Nanobody design against a DUF4440 domain-containing protein

The target is a DUF4440 domain-containing protein, and the chain used here may be just one domain of it.

Target sequence: METDNDKLQVLEVTRQLTLLLMIYKNVVEMNKILDPSFTLTHITGYVQSKEEWFSDIESERMKYYSCTEIKASVKIDGDKAIFVGQNLLDAQIWGTRNNWRLQQTMHLEKRNGKWIILKSVATTF

The site combines strand residues (G45, Y46, I93, T96, W100 and T124), loop residues (I43, T44, R61 and W94) and the helical acids E52 and D56. The binder is a nanobody of 114 residues, numbered sequentially along its chain rather than by an antibody convention.

Starting design: DVQLQESGGGLVQAGGSLRLSCAASGSIDSFAMMGWWRQAPGKEREFVARIIGGDDIRLADSVKGRFTISIDSAENTLALQMNRLKPEDTAVYYCFALGADVYWGQGTQVTVSS

Computed backbone of the complex, before any changes:
Amino acid sequence: METDNDKLQVLEVTRQLTLLLMIYKNVVEMNKILDPSFTLTHITGYVQSKEEWFSDIESERMKYYSCTEIKASVKIDGDKAIFVGQNLLDAQIWGTRNNWRLQQTMHLEKRNGKWIILKSVATTF
Amino acid sequence: DVQLQESGGGLVQAGGSLRLSCAASGSIDSFAMMGWWRQAPGKEREFVARIIGGDDIRLADSVKGRFTISIDSAENTLALQMNRLKPEDTAVYYCFALGADVYWGQGTQVTVSS
């Protein structure tokens, strides 16, 4: 069914981001799946621009070592989607290494047959 | 079990200054980020400022040039120096810190009269 295929595609792109591209610091490939105005909201509520985030990744002020997925869900509404994932993220964030328990809520939009991530909002679980 | 406590709020005339302090129960040098949010009655919380590593500072556009954020390691406090205050700055100001989790203070009221 179309909705089932869309859910699999959204899961694939969000997992590609969190389980692969962030860990390998592949900002070039990340840029291909993130909206030009993508933002990352940290658990503090601070909204980080895509450019600031990529700069922190490249300088290793934000360095991701591993990510263990606990739960993932997707809701599809036409060309829009909401992904909610709960992950254990081993990362060094602005000088602090921790196993972060993060719920990431991502908003996506389908464009030209591809799902693009518009923003990610992190909370704790 | 980190405790954050704000102080320094109060009533001030427009154009005046206030200095807010946030005392931490643990070493503030161990936090990845510290900062300030504010909330006016009936509004959502608004980002004010954050500091990373003692020297990487970001301020909201509405307060740039008027507010300064700093860490005083000797006093184990985070500070927000607020100059040229406007009635629009009236809010409860909350300190936050990012460590193993996110921690919030209980807030301190700042009231700017015209």

Every structure and binding outcome described here is computed, and none is measured. Each variant is built on the incumbent, the best design so far, and compared with it. Swaps always refer to binder residues.

1. What A32L/I52L/F96I produces is weaker predicted binding. In the starting design, A32 in CDR1 and I52 in CDR2 both rest against the target's W94, while F96 in CDR3 lies against the target's T44. The variant has no reliable modelled placement, so its new contacts are unknown. Leucine may be too bulky at 32, but any of the swaps could be responsible. The starting design remains the incumbent.

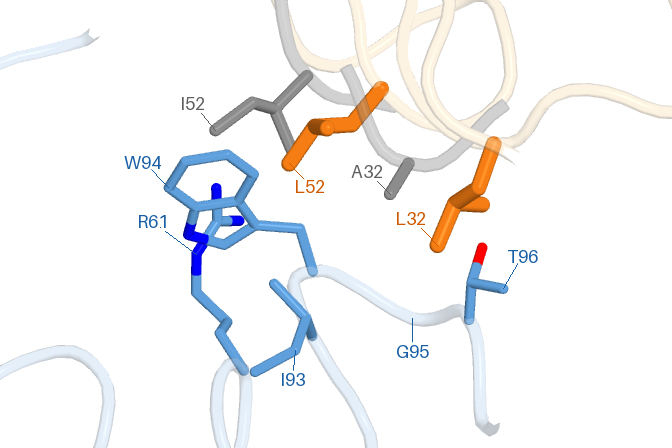
A32L and I52L near the target's I93, W94 and T96, with old side chains in gray, new ones in orange and target residues in blue. Each close-up shows one of several predicted models, with close polar atoms joined by dashes; the discussion ignores those that don't recur across predictions.

2. For A32M/D101L against the incumbent, the predicted advantage goes to the incumbent. The small A32 sits on the target's W94, and D101 in CDR3 only grazes the target's I43 and T124. Both become larger and more hydrophobic, and no dependable complex emerges. A long side chain at 32 is again a suspect, though so is the loss of the acid at 101. Neither swap is kept.

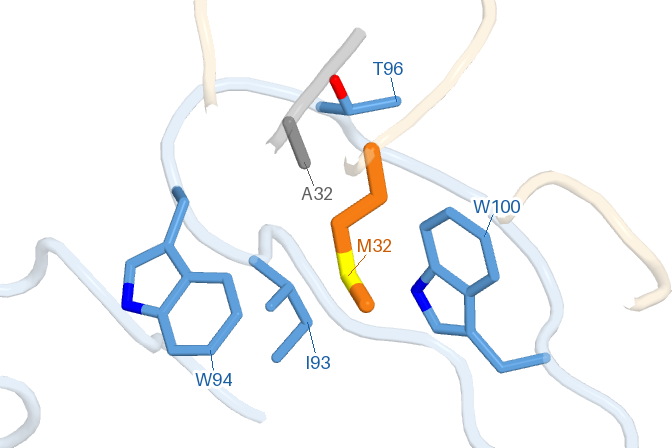
A32M beside the target's I93, W94, T96 and W100.

3. When you put D56W/F96W into the binder, predicted affinity falls. The binder's D56, in CDR2, forms a salt bridge with the target's R61, which tryptophan cannot reproduce. The other swap enlarges the ring that meets the target's T44. The variant's position on the target is uncertain, so lost charge pairing and crowding are both only possibilities. The incumbent stands.

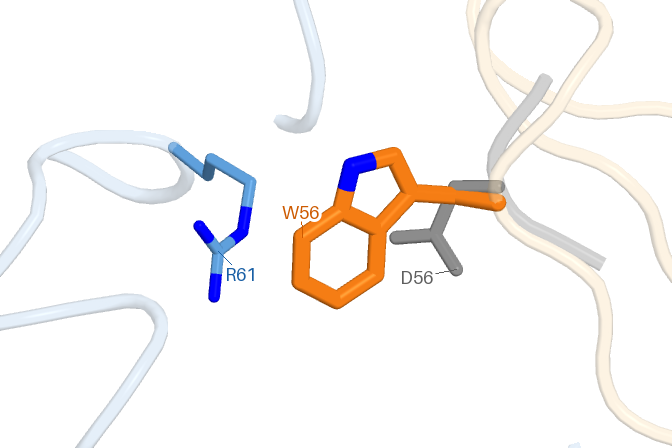
D56W next to the target's R61.

4. The I52F/A100V variant is predicted to bind the target worse. The binder's I52 contacts the target's W94, and A100 in CDR3 makes a backbone hydrogen bond to the target's N98. Phenylalanine needs more room than isoleucine, and valine's branching can restrict a loop's backbone. Either might disturb the fit, but there is no trustworthy geometry to check, and both are dropped.

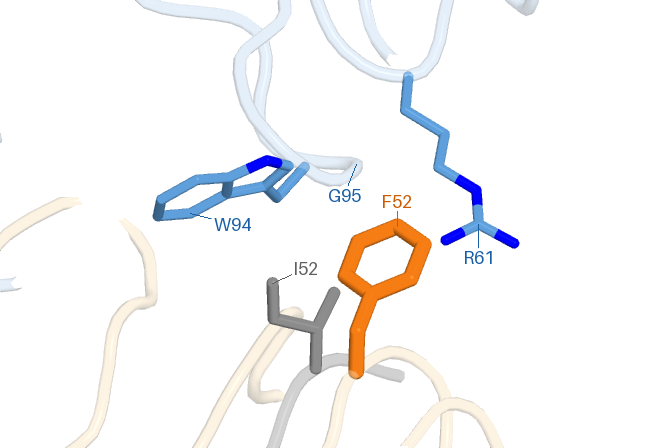
I52F with the target's R61, W94 and G95.

5. In modelled binding, the F96I/L98V variant is impaired. L98 in CDR3 reaches across the target's I43, T44, W94 and W100, while the binder's F96 also covers T44. Shrinking both plausibly leaves this hydrophobic patch underfilled, although the variant never settles into a clear binding mode that would show it. The starting design is still the incumbent.

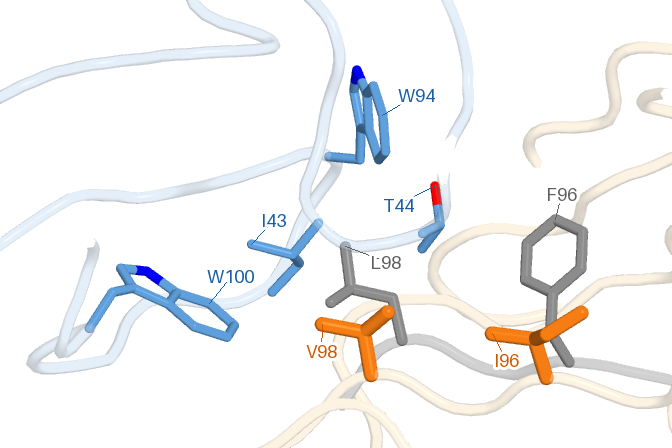
L98V and F96I among the target's I43, T44, W94 and W100.

6. Introducing A32P/F96Q increases the binder's predicted affinity. P32 keeps alanine's contact with the target's W94, and its ring may stiffen CDR1. Q96 still lies against the target's T44 and adds a hydrogen bond to its backbone, which phenylalanine's side chain cannot offer. The gain comes even though the binder's L98 loses touch with the target's W100 and A100 loses its bond to the target's N98. The swaps share the credit, and this variant becomes the incumbent.

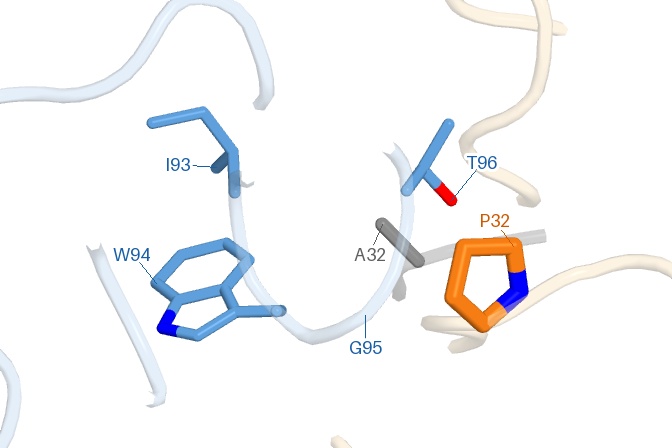
A32P alongside the target's I93, W94, G95 and T96.

7. What I52F/D56T produces is much weaker predicted binding. In the incumbent, I52 leans on the target's W94, and the binder's D56 both touches and pairs its charge with the target's R61. Threonine is close to aspartate in size but is neutral. No convincing placement results, and because each position has already figured in an unfavorable variant, the blame cannot be divided. Both swaps are discarded.

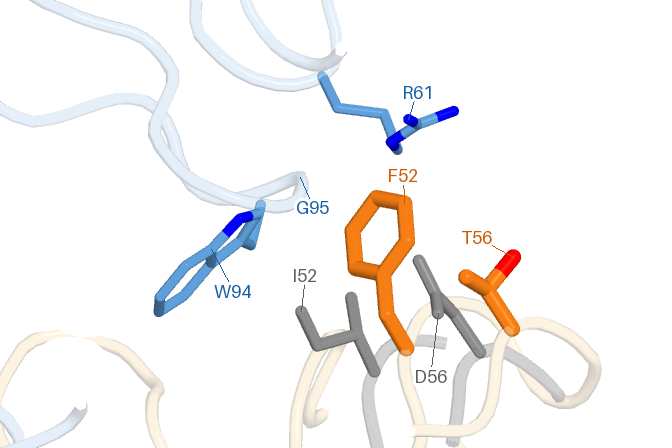
I52F and D56T near the target's R61, W94 and G95.

8. For R50H/V102E against the incumbent, the prediction strongly favors the incumbent. R50 in CDR2 lies along the target's Y46 and forms a salt bridge with the target's E52, while V102 in CDR3 covers the target's I43 and T44. Histidine is shorter than arginine and mostly uncharged, and glutamate brings a charge to a largely nonpolar contact. Both are plausible costs, but the variant's own arrangement is unresolved. Neither is carried forward.

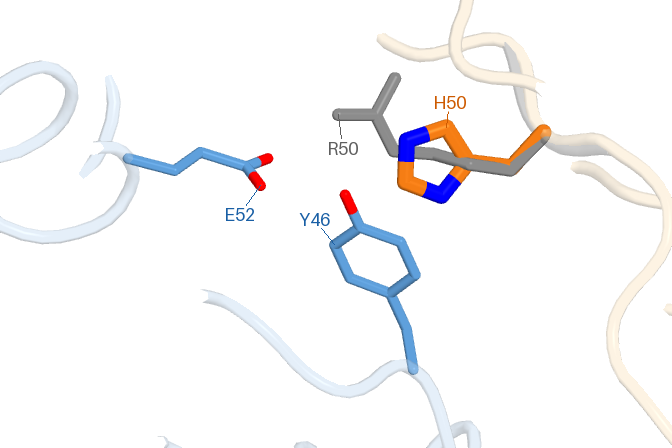
R50H by the target's Y46 and E52, with the variant laid onto the earlier design's pose.

9. When you put D56Y/V102A into the binder, predicted affinity falls sharply. Tyrosine removes the acid that pairs with the target's R61, and alanine trims the side chain that meets the target's I43 and T44. The model cannot place this variant with confidence. The result fits the earlier losses with swaps at binder position 56, without revealing what V102A does alone. The incumbent is unchanged.

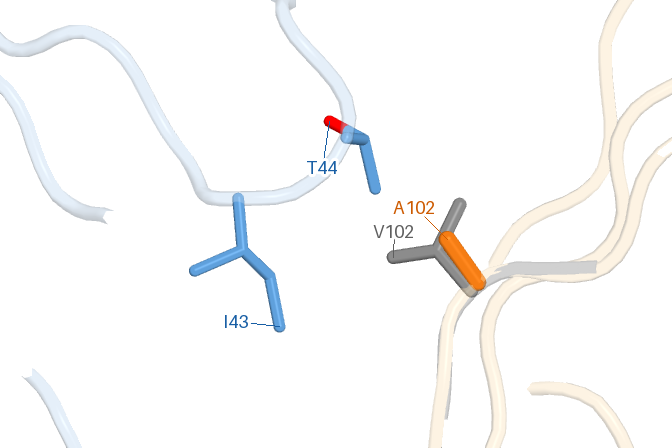
V102A by the target's I43 and T44, with the variant laid onto the earlier design's pose.

10. The A100M/V102A variant is predicted to bind the target better. The incumbent's A100 only brushes the target's N98, whereas the longer M100 settles against it. A102 gives up the target's I43 but keeps T44, and the binder's D101 now rests on the target's T124. Since V102A can be part of a gain, D56Y looks the likelier cause of the loss in variant 9, though neither is tested alone. Both swaps enter the incumbent.

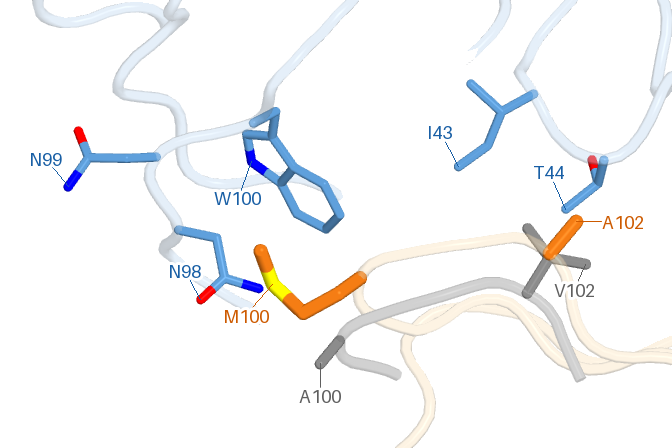
A100M and V102A with the target's I43, T44, N98 and W100.

11. In modelled binding, the P32A/M100R/D101N variant is badly impaired. The binder's P32 touches the target's W94 and T96; A32 keeps W94 and trades the packing on T96 for a backbone hydrogen bond. R100 keeps the contact with the target's N98 and adds a hydrogen bond. N101, however, only skims the target's I43 and T124, where D101 sits against T124 and hydrogen-bonds to it. Losing that anchor, losing proline's rigidity or making CDR3 more positive could each outweigh the new bonds. None of the swaps is kept.

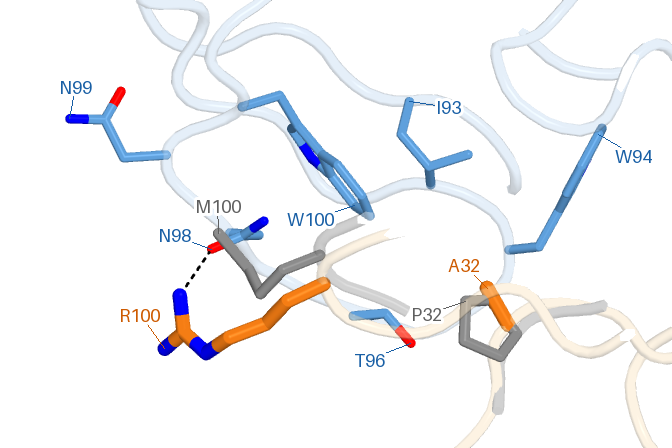
M100R and P32A near the target's W94, T96, N98 and W100.

12. Introducing M34V/I52L/G99A increases predicted affinity. Position 34 in CDR1 makes no lasting target contact with either side chain, L52 meets the target's W94 as isoleucine does, and position 99 in CDR3 remains at the fringe of the target's W100. The only new feature is an unfavorable-looking approach of the binder's D56 to the target's own D56, so the contacts do not explain the gain. I52L, also present in variant 1, is evidently tolerable here. All three swaps are carried forward.

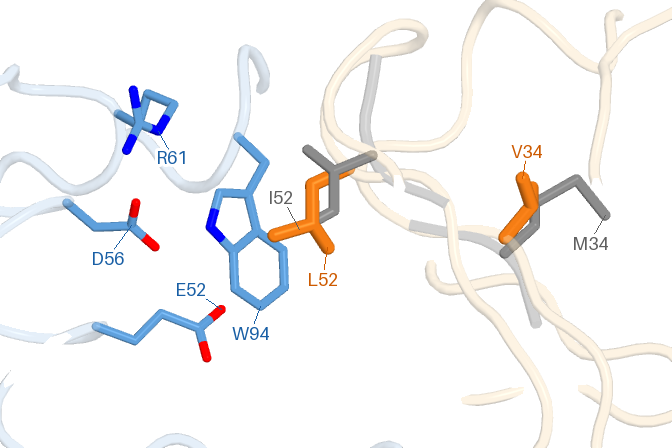
I52L and M34V, shown with the target's E52, D56, R61 and W94.

13. What L52T/M100D produces is tighter predicted binding. The smaller, more polar T52 keeps the contact with the target's W94. D100 gives up methionine's contact with the target's N98 and only lightly touches the target's I43 and T124. No added contact accounts for the improvement, but it suggests that neither a large hydrophobe at 52 nor packing against N98 is essential. This variant becomes the incumbent.

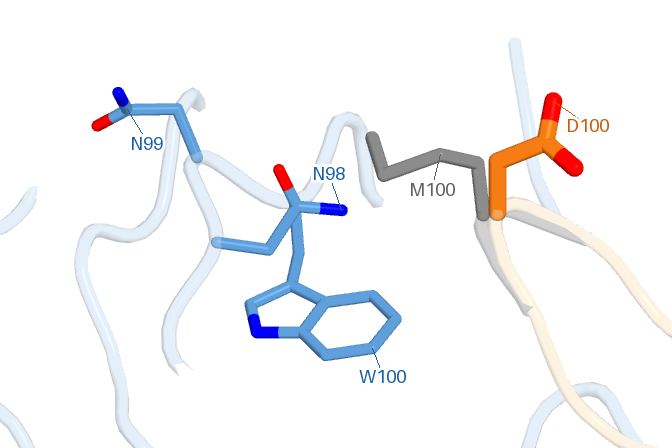
M100D near the target's N98, N99 and W100.

14. For R50F/D56P against the incumbent, the predicted advantage lies heavily with the incumbent. F50 touches the target's Y46 and W94 but loses arginine's hydrogen bond to Y46 and salt bridge to E52. P56 makes no steady contact, ending both the pairing with the target's R61 and the repulsion from the target's D56. Elsewhere in the binder, D55 reaches R61, R58 pairs with the target's D56 but nears the like-charged R61, and M33 leaves Y46. The new contacts apparently cannot replace the original charge pairs, and the swaps are dropped.

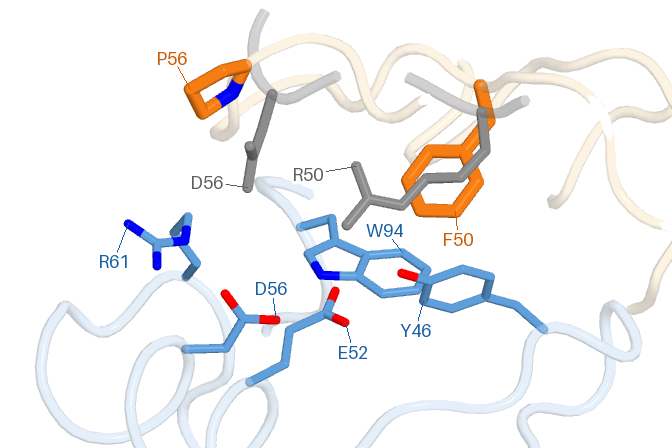
R50F and D56P among the target's Y46, E52, D56, R61 and W94.

15. When you put S30G/G53S/D56Y into the binder, predicted affinity drops steeply. Position 30 in CDR1 stays marginal to the target's T96, and S53 in CDR2 turns a glancing contact with the target's W94 into a closer one. Y56 lies against the target's R61 and ends the acid-to-acid repulsion, but forfeits the salt bridge. The target's Y46 also loses its contact with the binder's M33 and its hydrogen bond with R50. Touching R61 seems a poor substitute for matching its charge, although the other swaps may contribute. The incumbent stays.

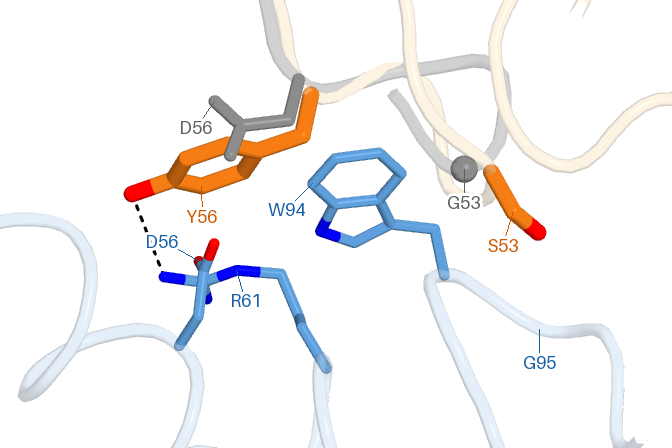
D56Y and G53S near the target's D56, R61, W94 and G95.

16. The R50N/R58V variant is predicted to bind the target far worse. Each of these CDR2 arginines lies against the target's Y46, hydrogen-bonds to it and forms a salt bridge with the target's E52. Asparagine and valine have neither the reach nor the charge, and the variant has no well-defined docked position. Dismantling this network is the likely cause, though the arginines' separate contributions are unknown. Neither swap is kept.

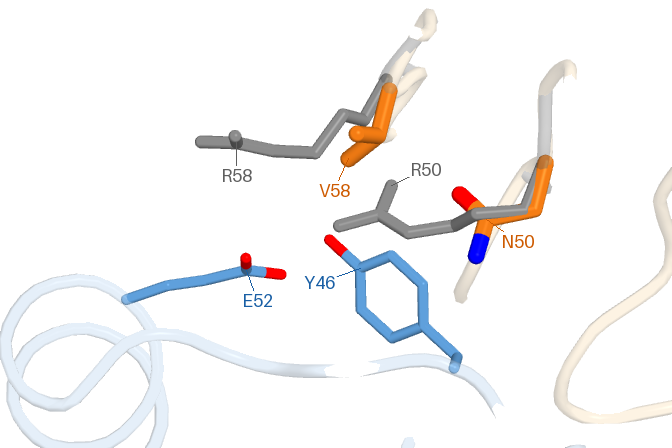
R58V and R50N by the target's Y46 and E52, with the variant laid onto the earlier design's pose.

The best design overall is variant 13, which differs from the start by A32P/M34V/I52T/F96Q/G99A/A100D/V102A. It is predicted to bind far better than the starting design, and its interface is modelled with confidence.

Final design: DVQLQESGGGLVQAGGSLRLSCAASGSIDSFPMVGWWRQAPGKEREFVARITGGDDIRLADSVKGRFTISIDSAENTLALQMNRLKPEDTAVYYCQALADDAYWGQGTQVTVSS

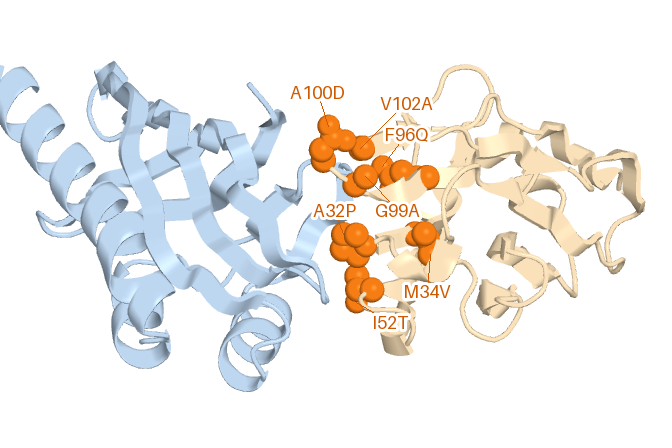
The whole final complex, with the target in pale blue, the binder in pale orange and the side chains that differ from the start as orange spheres.

Against this target, the predictions favor a charged CDR2: arginines at binder positions 50 and 58 for the target's Y46 and E52, and aspartate at 56 for the target's R61, despite the acid nearby. The binder's M33 and framework residues W37 and F47 complete the packing around Y46, though no variant changes them. Around the target's W94, the favored side chains are compact, with proline at 32 and threonine at 52, where leucine is also tolerated.

In CDR3, the predictions favor glutamine at 96 to bond with the backbone of the target's T44, leucine at 98 to span the target's I43, T44 and W94, aspartate at 101 for the target's T124, and alanine at 102 against T44. Position 100 accepts both methionine and aspartate.

Predicted binding is worse in every variant that replaces the binder's R50, D56, R58, L98 or D101, or that puts leucine or methionine at 32, phenylalanine at 52, isoleucine or tryptophan at 96, valine or arginine at 100, or glutamate at 102. These are the changes to avoid, with the caution that every swap comes in combination. The evidence recurs most often for keeping the acid at 56 and the arginine at 50.